# A nanobody on the beta sheet of an NTF2-family protein

The surface this nanobody covers is mostly beta sheet: an exposed strand edge, a neighbouring patch of hydrophobic side chains, and charged residues around the rim. It belongs to a nuclear transport factor 2 family protein from Alphaproteobacteria.

Target sequence: MSLKHSFAQLKAQGYDHSDIHEIKACITGADTAWAGMKFTRLTAAGTPLPPKDRASGYDLKKFEDGWRIVKLTGADAGKPLVCPVAQ

Starting nanobody: QVQLQESGGGLVAAGGSLRLSCAASGNIDLILYMGWYRQAPGKERELVASIFLGILTHYADSVKGRFTISRDNAKNTVYLAMASLKPEDTAVYYCAAAVLPPGQVEVTVTRDDNYWGQGTQVTVSS

Folding the sequences together gives this model.
């Protein structure tokens, strides 16, 4: 299932935007980093789409023109955001 | 430490367009979040649009379909393209950012940890 297809399914469920309530960022190497967030998905009316507690994670790499996401790693919403082990 | 410089505000007729810019400079290793807030006279500051890690965007309902936030990866600069402007969009627009400073190997931030710009006035005449 492609990323576009998954997003279309979210919109069909009433997804409007996310409320991000925590961000963690970590340097994992000379030109690598990780960032994670905890968030709640909301409808336009402000009603949470279950599950209320969600988390995501991202591997980042620094290029000449700035940092970019290079991988979606996920994160456990039931646990604190933690830095991955540096290489 | 971190400075945010807004530009692009001004006076515009209803139905018109403006593009705001916010350049971040100073002790920055990684920009986690940049956003635009606005405050009209007698009202509380409200979120207009934000961008997480340069790609994940969020908009207030009042501006969806009219405003677009974007980021220039090379310049630590965020833009707010504003179209179909209405008199109720009149406000001071503030840039906000959350960053990882150089020399820090990790940070945890919430909305209260933002750096703020000085603001730029947008006035939409009827």
């Amino acid at each position: 299932m492609s990323l576009k297809h998954s997003f279309a399914q979210l919109k069909a469920q009433g997804y409007d935007h996310s409320d991000i309530h925590e961000i963690k960022a970590c340097i994992t190497g000379a030109d690598t980093a990780w960032a994670g967030m905890k968030f709640t998905r909301l409808t336009a009316a402000g009603t949470p789409l279950p599950p209320k507690d969600r988390a995501s994670g991202y591997d980042l790499k620094k290029f000449e023109d700035g940092w970019r996401i290079v991988k979606l790693t996920g994160a456990d919403a039931g646990k604190p955001l933690v830095c991955p082990v540096a290489q | 430490q971190v400075q945010l410089q807004e530009s692009g505000g001004g006076l515009v007729a209803a139905g018109g367009s403006l593009r705001l810019s916010c350049a971040a400079s100073g002790n920055i290793d990684l920009i986690l979040y940049m956003g635009w807030y606005r405050q009209a006279p007698g009202k509380e500051r409200e979120l207009v649009a934000s961008i997480f890690l340069g790609i994940l965007t969020h908009y207030a309902d009042s501006v969806k379909g009219r405003f677009t936030i974007s980021r220039d990866n090379a310049k630590n600069t965020v833009y707010l393209a504003m179209a179909s402007l209405k008199p109720e969009d009149t406000a001071v627009y503030y840039c906000a950012a959350a960053v990882l400073p150089p020399g820090q190997v990790e940070v945890t931030v919430t909305r209260d940890d933002n750096y703020w710009g000085q603001g730029t006035q947008v006035t939409v005449s009827s």

Every structure here is a computer model, and every effect on binding is predicted from those models, not measured. Residues are numbered sequentially along each chain, with no antibody numbering scheme.

At the start, the binder's CDR3 runs alongside the target's strand, making backbone hydrogen bonds to Ile23, Ala25 and Ile27. CDR2 covers the hydrophobic patch, and CDR1 reaches the target's Lys62 and Trp67. Each mutant is built from and compared with the best design so far, the incumbent.

## 1. p.Leu53Ser

The binder's Leu53, in CDR2, nestles among the target's Ala35, Tyr58, Leu60 and Ile69. With p.Leu53Ser in place, the binder is predicted to underperform the incumbent, so leucine stays.

The mutant cannot be placed reliably on the target, leaving no new contacts to interpret. Serine is small and polar, and probably a poor substitute for leucine in such greasy surroundings.

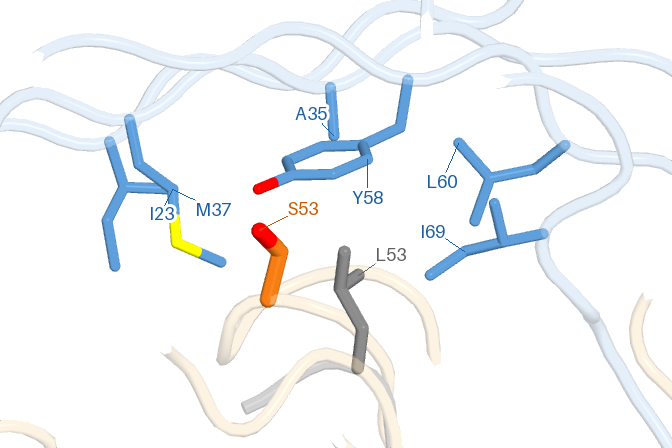
Close-up of p.Leu53Ser with target Ala35, Tyr58, Leu60 and Ile69; in all close-ups the old side chain is gray, the new one orange and the target's residues blue. Dashes in these pictures mark polar contacts in a single prediction; only those that persist from model to model count as bonds in the text.

## 2. p.Phe52Leu/p.Thr110Ala

Phe52 in CDR2 rests against the target's Ile20, Ile23, Met37 and Tyr58, while Thr110 in CDR3 only grazes its His21. Together, these edits are probably neutral for predicted binding, and neither is kept.

The binder adopts a different pose, with Leu52 against the target's Leu60, Trp67 and Arg68 and Ala110 making no lasting contact. The tie therefore does not show that leucine can do phenylalanine's original job.

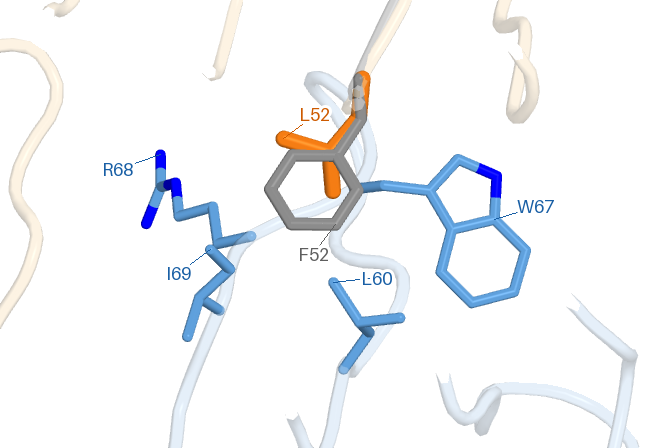
p.Phe52Leu with target Leu60, Trp67, Arg68 and Ile69, the old binder overlaid on the new pose.

## 3. p.Arg111Ile

Arg111 in CDR3 forms a salt bridge with the target's Asp19. The prediction for p.Arg111Ile: essentially no change in binding, and the incumbent stands.

Isoleucine finds no stable partner on the target. The salt bridge seems dispensable, perhaps because water competes well for charges at the rim of an interface.

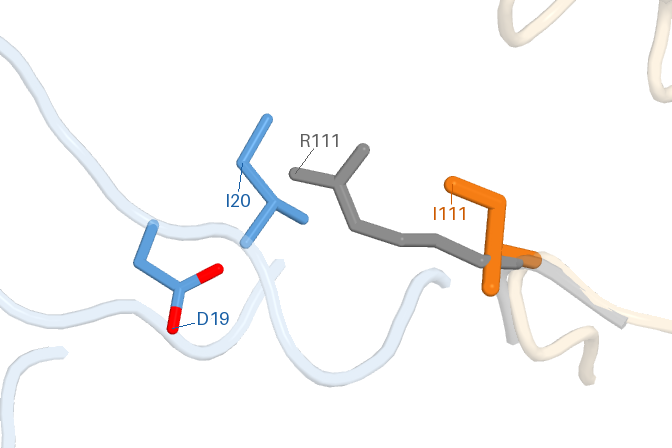
p.Arg111Ile with target Asp19 and Ile20.

## 4. p.Leu32Lys

Leu32 in CDR1 lies against the target's Ile23 and Ala25. For the p.Leu32Lys mutant, modelled affinity is lower than the incumbent's, and the edit is dropped.

No dependable pose emerges. A likely reason is that lysine would have to shed water from its charge to sit on nonpolar residues that offer no compensation.

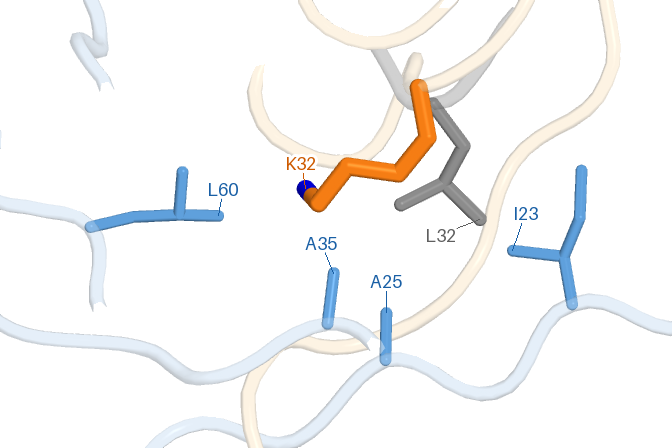
p.Leu32Lys with target Ile23, Ala25, Ala35 and Leu60, the mutant overlaid on the earlier design's pose.

## 5. p.Val109Leu

Val109 in CDR3 meets the target's Ile23 through both a backbone hydrogen bond and its side chain. With p.Val109Leu in place, the binder is expected to outbind the incumbent, and this mutant takes over.

Leucine keeps the backbone bond, but the side-chain contact with Ile23 no longer shows up. The contacts do not explain the gain.

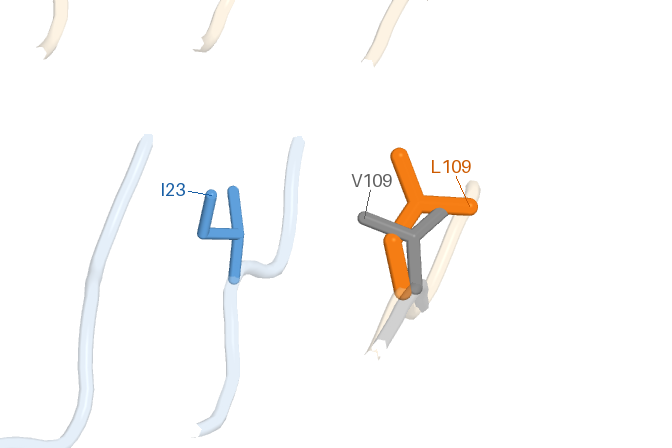
p.Val109Leu with target Ile23.

## 6. p.Asp29Glu

Asp29 in CDR1 makes a salt bridge with the target's Lys62 and a backbone hydrogen bond to its Trp67. The models mark p.Asp29Glu as probably a better binder, and it becomes the incumbent, retaining Leu109.

Glutamate preserves both interactions and adds a hydrogen bond to Trp67. Its extra methylene plausibly gives the same negative charge enough reach to engage lysine and tryptophan together.

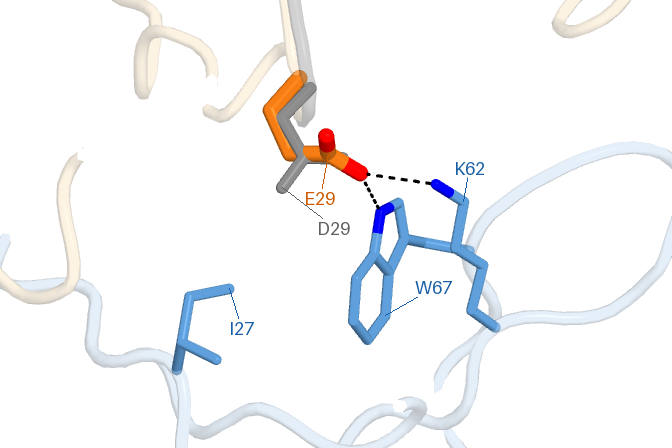
p.Asp29Glu with target Ile27, Lys62 and Trp67.

## 7. p.Leu53Glu

This edit puts an acid where the binder's Leu53 contacts the target's Ala35, Tyr58, Leu60 and Ile69. The computed verdict on p.Leu53Glu: a worse binder, which is set aside.

Glutamate still touches Leu60 and Ile69 but loses Ala35 and Tyr58. Framework Lys64 also loses its hydrogen bond to the backbone of target Asp16. Taken with serine, this suggests that the site needs hydrophobic bulk, which length alone does not supply.

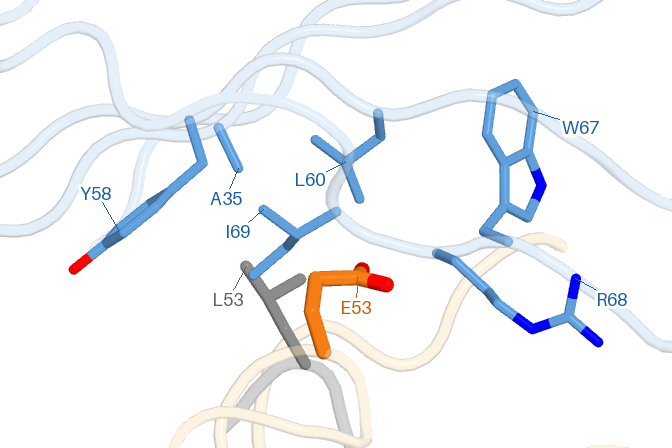
p.Leu53Glu with target Ala35, Tyr58, Leu60, Trp67 and Ile69.

## 8. p.Leu100Lys

Leu100 in CDR3 leans on the target's Ile27. For p.Leu100Lys, predicted affinity is similar to the incumbent's, so leucine remains.

Lysine contacts target Ala25 and Ile27, presumably through its hydrocarbon stem. Elsewhere, the binder's Glu29, Leu30 and Leu56 gain contacts with target Ile27, Leu60 and Met37, respectively. Meanwhile Glu29 loses its salt bridge and added hydrogen bond, and the binder's Tyr33 leaves target Ile23. The gains and losses may cancel.

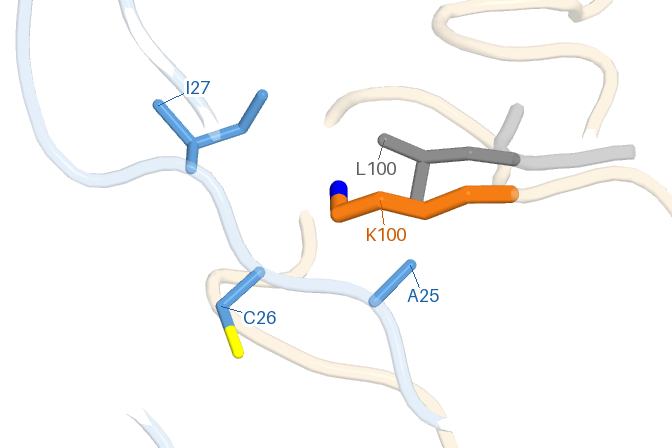
p.Leu100Lys with target Ala25, Cys26 and Ile27.

## 9. p.Val105Ser

Val105 in CDR3 hydrogen-bonds to the target's Ile27, backbone to backbone. With p.Val105Ser in place, the binder is predicted to roughly match the incumbent, and the edit is not adopted.

Serine makes the same bond, which probably explains the tolerance. The binder's Glu106 trades packing against target Lys24 for Cys26, and framework Lys64 lets go of target Asp16, with little net effect.

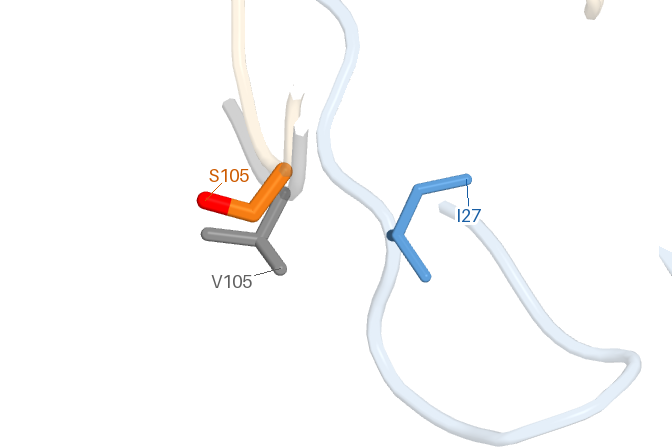
p.Val105Ser with target Ile27.

## 10. p.Leu32Gln

Here a neutral, polar side chain replaces the binder's Leu32, which covers the target's Ile23 and Ala25. The models flag p.Leu32Gln as probably a much worse binder, and it is discarded.

The pose changes, and glutamine merely brushes the target's Met37. Since an uncharged amide also fares badly, the trouble with lysine was likely more than charge: this spot seems to favor a nonpolar partner.

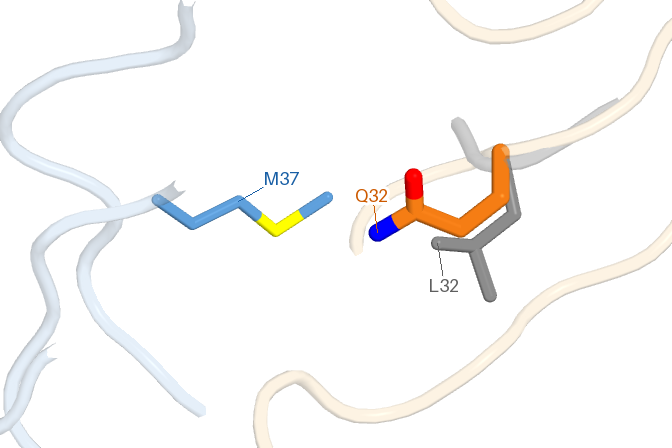
p.Leu32Gln with target Met37, the old binder overlaid on the new pose.

## 11. p.Glu106Asp

Glu106 in CDR3 lies against the target's Lys24 and Cys83 and forms a salt bridge with that lysine. The prediction for p.Glu106Asp: a far worse binder, so glutamate stays.

The pose shifts, leaving aspartate in faint contact with the target's Met1. The binder's Tyr33 and Lys64 also lose target Ile23 and Asp16. The charge is unchanged, so the shorter side chain may be unable to pack and pair with Lys24 as glutamate does.

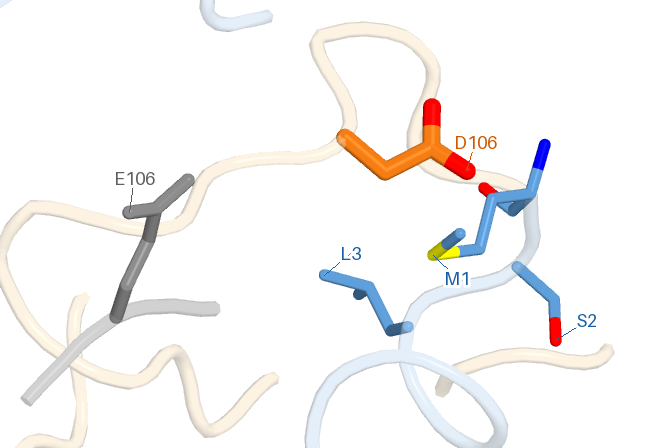
p.Glu106Asp with target Met1, Ser2 and Leu3, the old binder overlaid on the new pose.

## 12. p.Glu29Phe

The binder's Glu29 ties CDR1 to the target's Lys62 and Trp67. For p.Glu29Phe, computed affinity is far below the incumbent's, and the mutant goes no further.

In a shifted pose, phenylalanine lands on the target's Asp16, while the binder's Tyr33, Leu56 and Lys64 lose contacts. The ring cannot replace the carboxylate's polar bonds. Its bulk may matter too, since p.Leu100Lys lost the same salt bridge without a net predicted penalty.

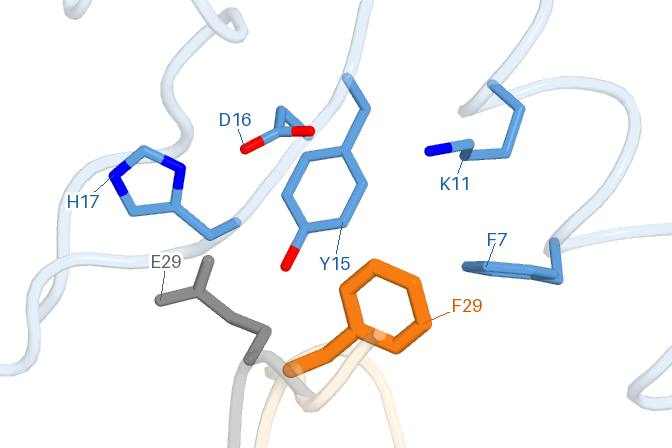
p.Glu29Phe with target Phe7, Lys11, Tyr15, Asp16 and His17, the old binder overlaid on the new pose.

## 13. p.Thr108Glu/p.Thr110Tyr

In CDR3, Thr108 touches the target's Glu22 and hydrogen-bonds to its Lys24, while Thr110 skims His21. With both edits in place, the binder is expected to underperform the incumbent by a wide margin, and both threonines stay.

The binder sits differently, with Glu108 just reaching target Met1 and Tyr110 lacking a consistent partner. Repulsion from target Glu22 or crowding by tyrosine could be responsible, but the pair cannot separate these possibilities.

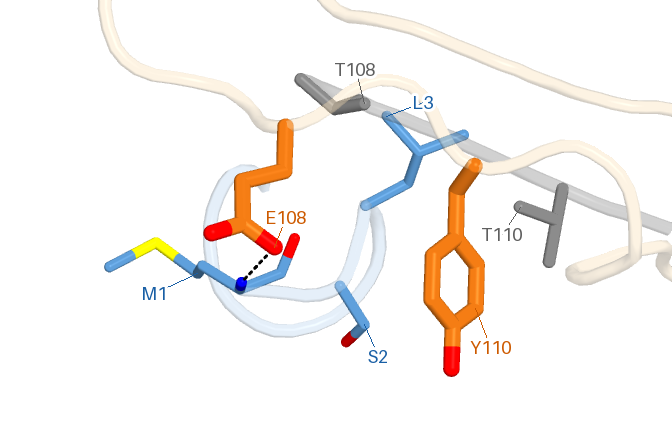
p.Thr108Glu/p.Thr110Tyr with target Met1, Ser2 and Leu3, the old binder overlaid on the new pose.

## 14. p.Leu32Phe/p.Leu100Thr

The binder's Leu32 sits on the target's Ile23 and Ala25, and its Leu100 on Ile27. This combination is modelled as probably a much worse binder and is rejected.

In a new pose, Phe32 meets target Met37, Tyr58 and Ile69, and Thr100 meets target Leu3. Phenylalanine may be too large for leucine's place, but neither edit is tested alone, so the cause remains open.

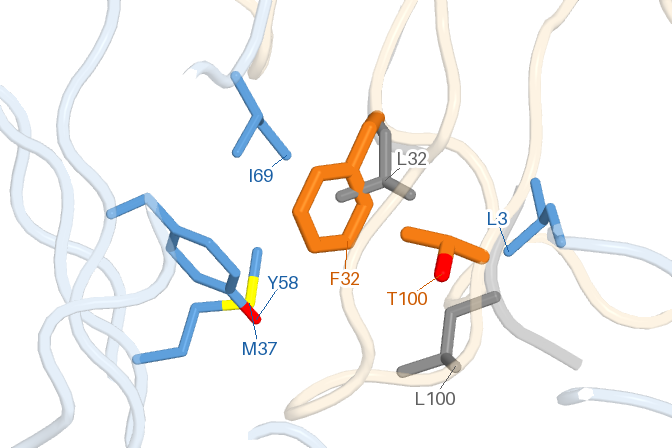
p.Leu32Phe/p.Leu100Thr with target Leu3, Met37, Tyr58 and Ile69, the old binder overlaid on the new pose.

## 15. p.Val105Leu

This edit enlarges the binder's Val105, whose backbone pairs with the target's Ile27. The computed result for p.Val105Leu: no real change in binding, so valine stays.

Leucine keeps the hydrogen bond and adds side-chain contact with Ile27, to no evident benefit. With serine, valine and leucine all comparable, the backbone seems to do the work here.

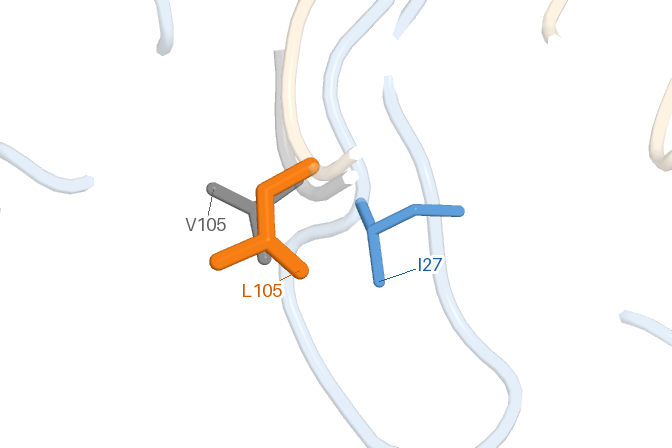
p.Val105Leu with target Ile27.

## 16. p.Thr110Ile

Thr110 in CDR3 has only a glancing contact with the target's His21. For p.Thr110Ile, predicted affinity is lower than the incumbent's, and the edit is left behind.

Isoleucine settles against target Glu22, and the binder's Glu106 swaps packing against Lys24 for Cys26. Further away, its Tyr33 and Leu53 lose target Ile23 and Leu60. Extra bulk here may disturb the fit elsewhere, a reading consistent with the earlier alanine and tyrosine mutants, though both carried another edit.

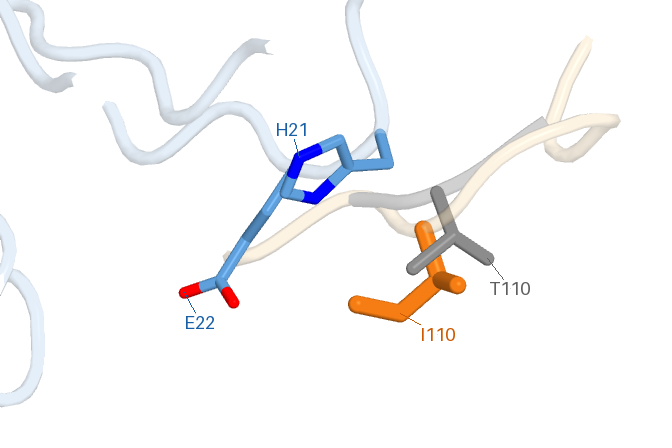
p.Thr110Ile with target His21 and Glu22.

## 17. p.Leu30Ile/p.His58Asn

The binder's Leu30 in CDR1 touches the target's Trp67, and its His58 in CDR2 now rests against the target's Ser18. With both edits in place, the binder is predicted to outbind the incumbent, and both are kept.

Ile30 holds on to Trp67 and also reaches target Leu60. Asn58 stays against Ser18 and gains a hydrogen bond to its backbone. Better hydrophobic fit, the new polar bond or both could explain the gain.

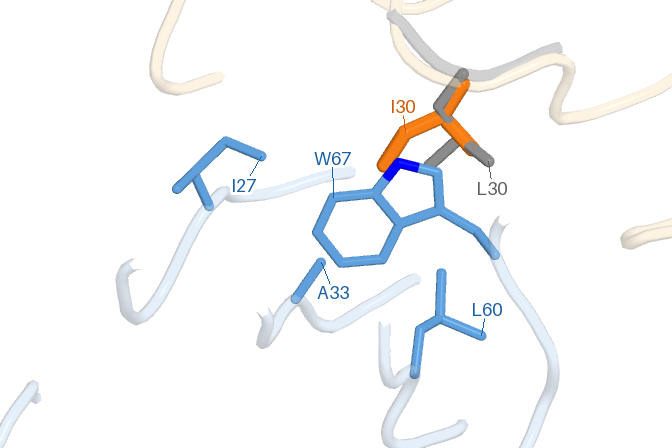
p.Leu30Ile with target Ile27, Ala33, Leu60 and Trp67.

## What the target wants

The best design carries p.Asp29Glu/p.Leu30Ile/p.His58Asn/p.Val109Leu. It is predicted to bind far better than the starting nanobody, and its interface is modelled with confidence.

Final sequence: QVQLQESGGGLVAAGGSLRLSCAASGNIEIILYMGWYRQAPGKERELVASIFLGILTNYADSVKGRFTISRDNAKNTVYLAMASLKPEDTAVYYCAAAVLPPGQVEVTLTRDDNYWGQGTQVTVSS

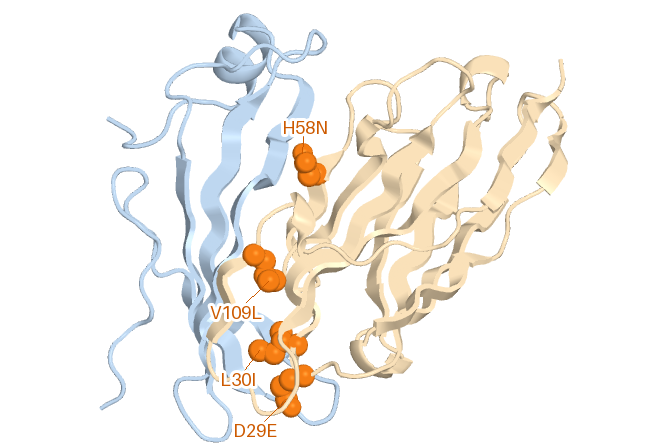
The whole final complex, with the target pale blue, the binder pale orange and side chains that differ from the start as orange spheres.

The predictions favor a CDR3 whose backbone pairs with the target's Ile23, Ala25 and Ile27 through binder positions 109, 107 and 105. Leucine is preferred to valine at 109, for unclear reasons, while 105 is permissive.

Beside that strand, they favor leucines at binder positions 32 and 53, covering target Ile23 and Ala25 and the patch around Tyr58, Leu60 and Ile69. Phe52 completes this hydrophobic cover, though it is never varied alone.

Around the edge, the models prefer glutamate to aspartate at binder position 29, facing target Lys62 and Trp67, and at 106, facing Lys24. Ile30 and Asn58 are favored as a pair. The binder's Arg111 looks replaceable, and position 100 accepts lysine.

The predictions argue against polar or charged side chains at binder positions 32 and 53, an aromatic ring at 29, a shorter acid at 106 and added bulk at 110.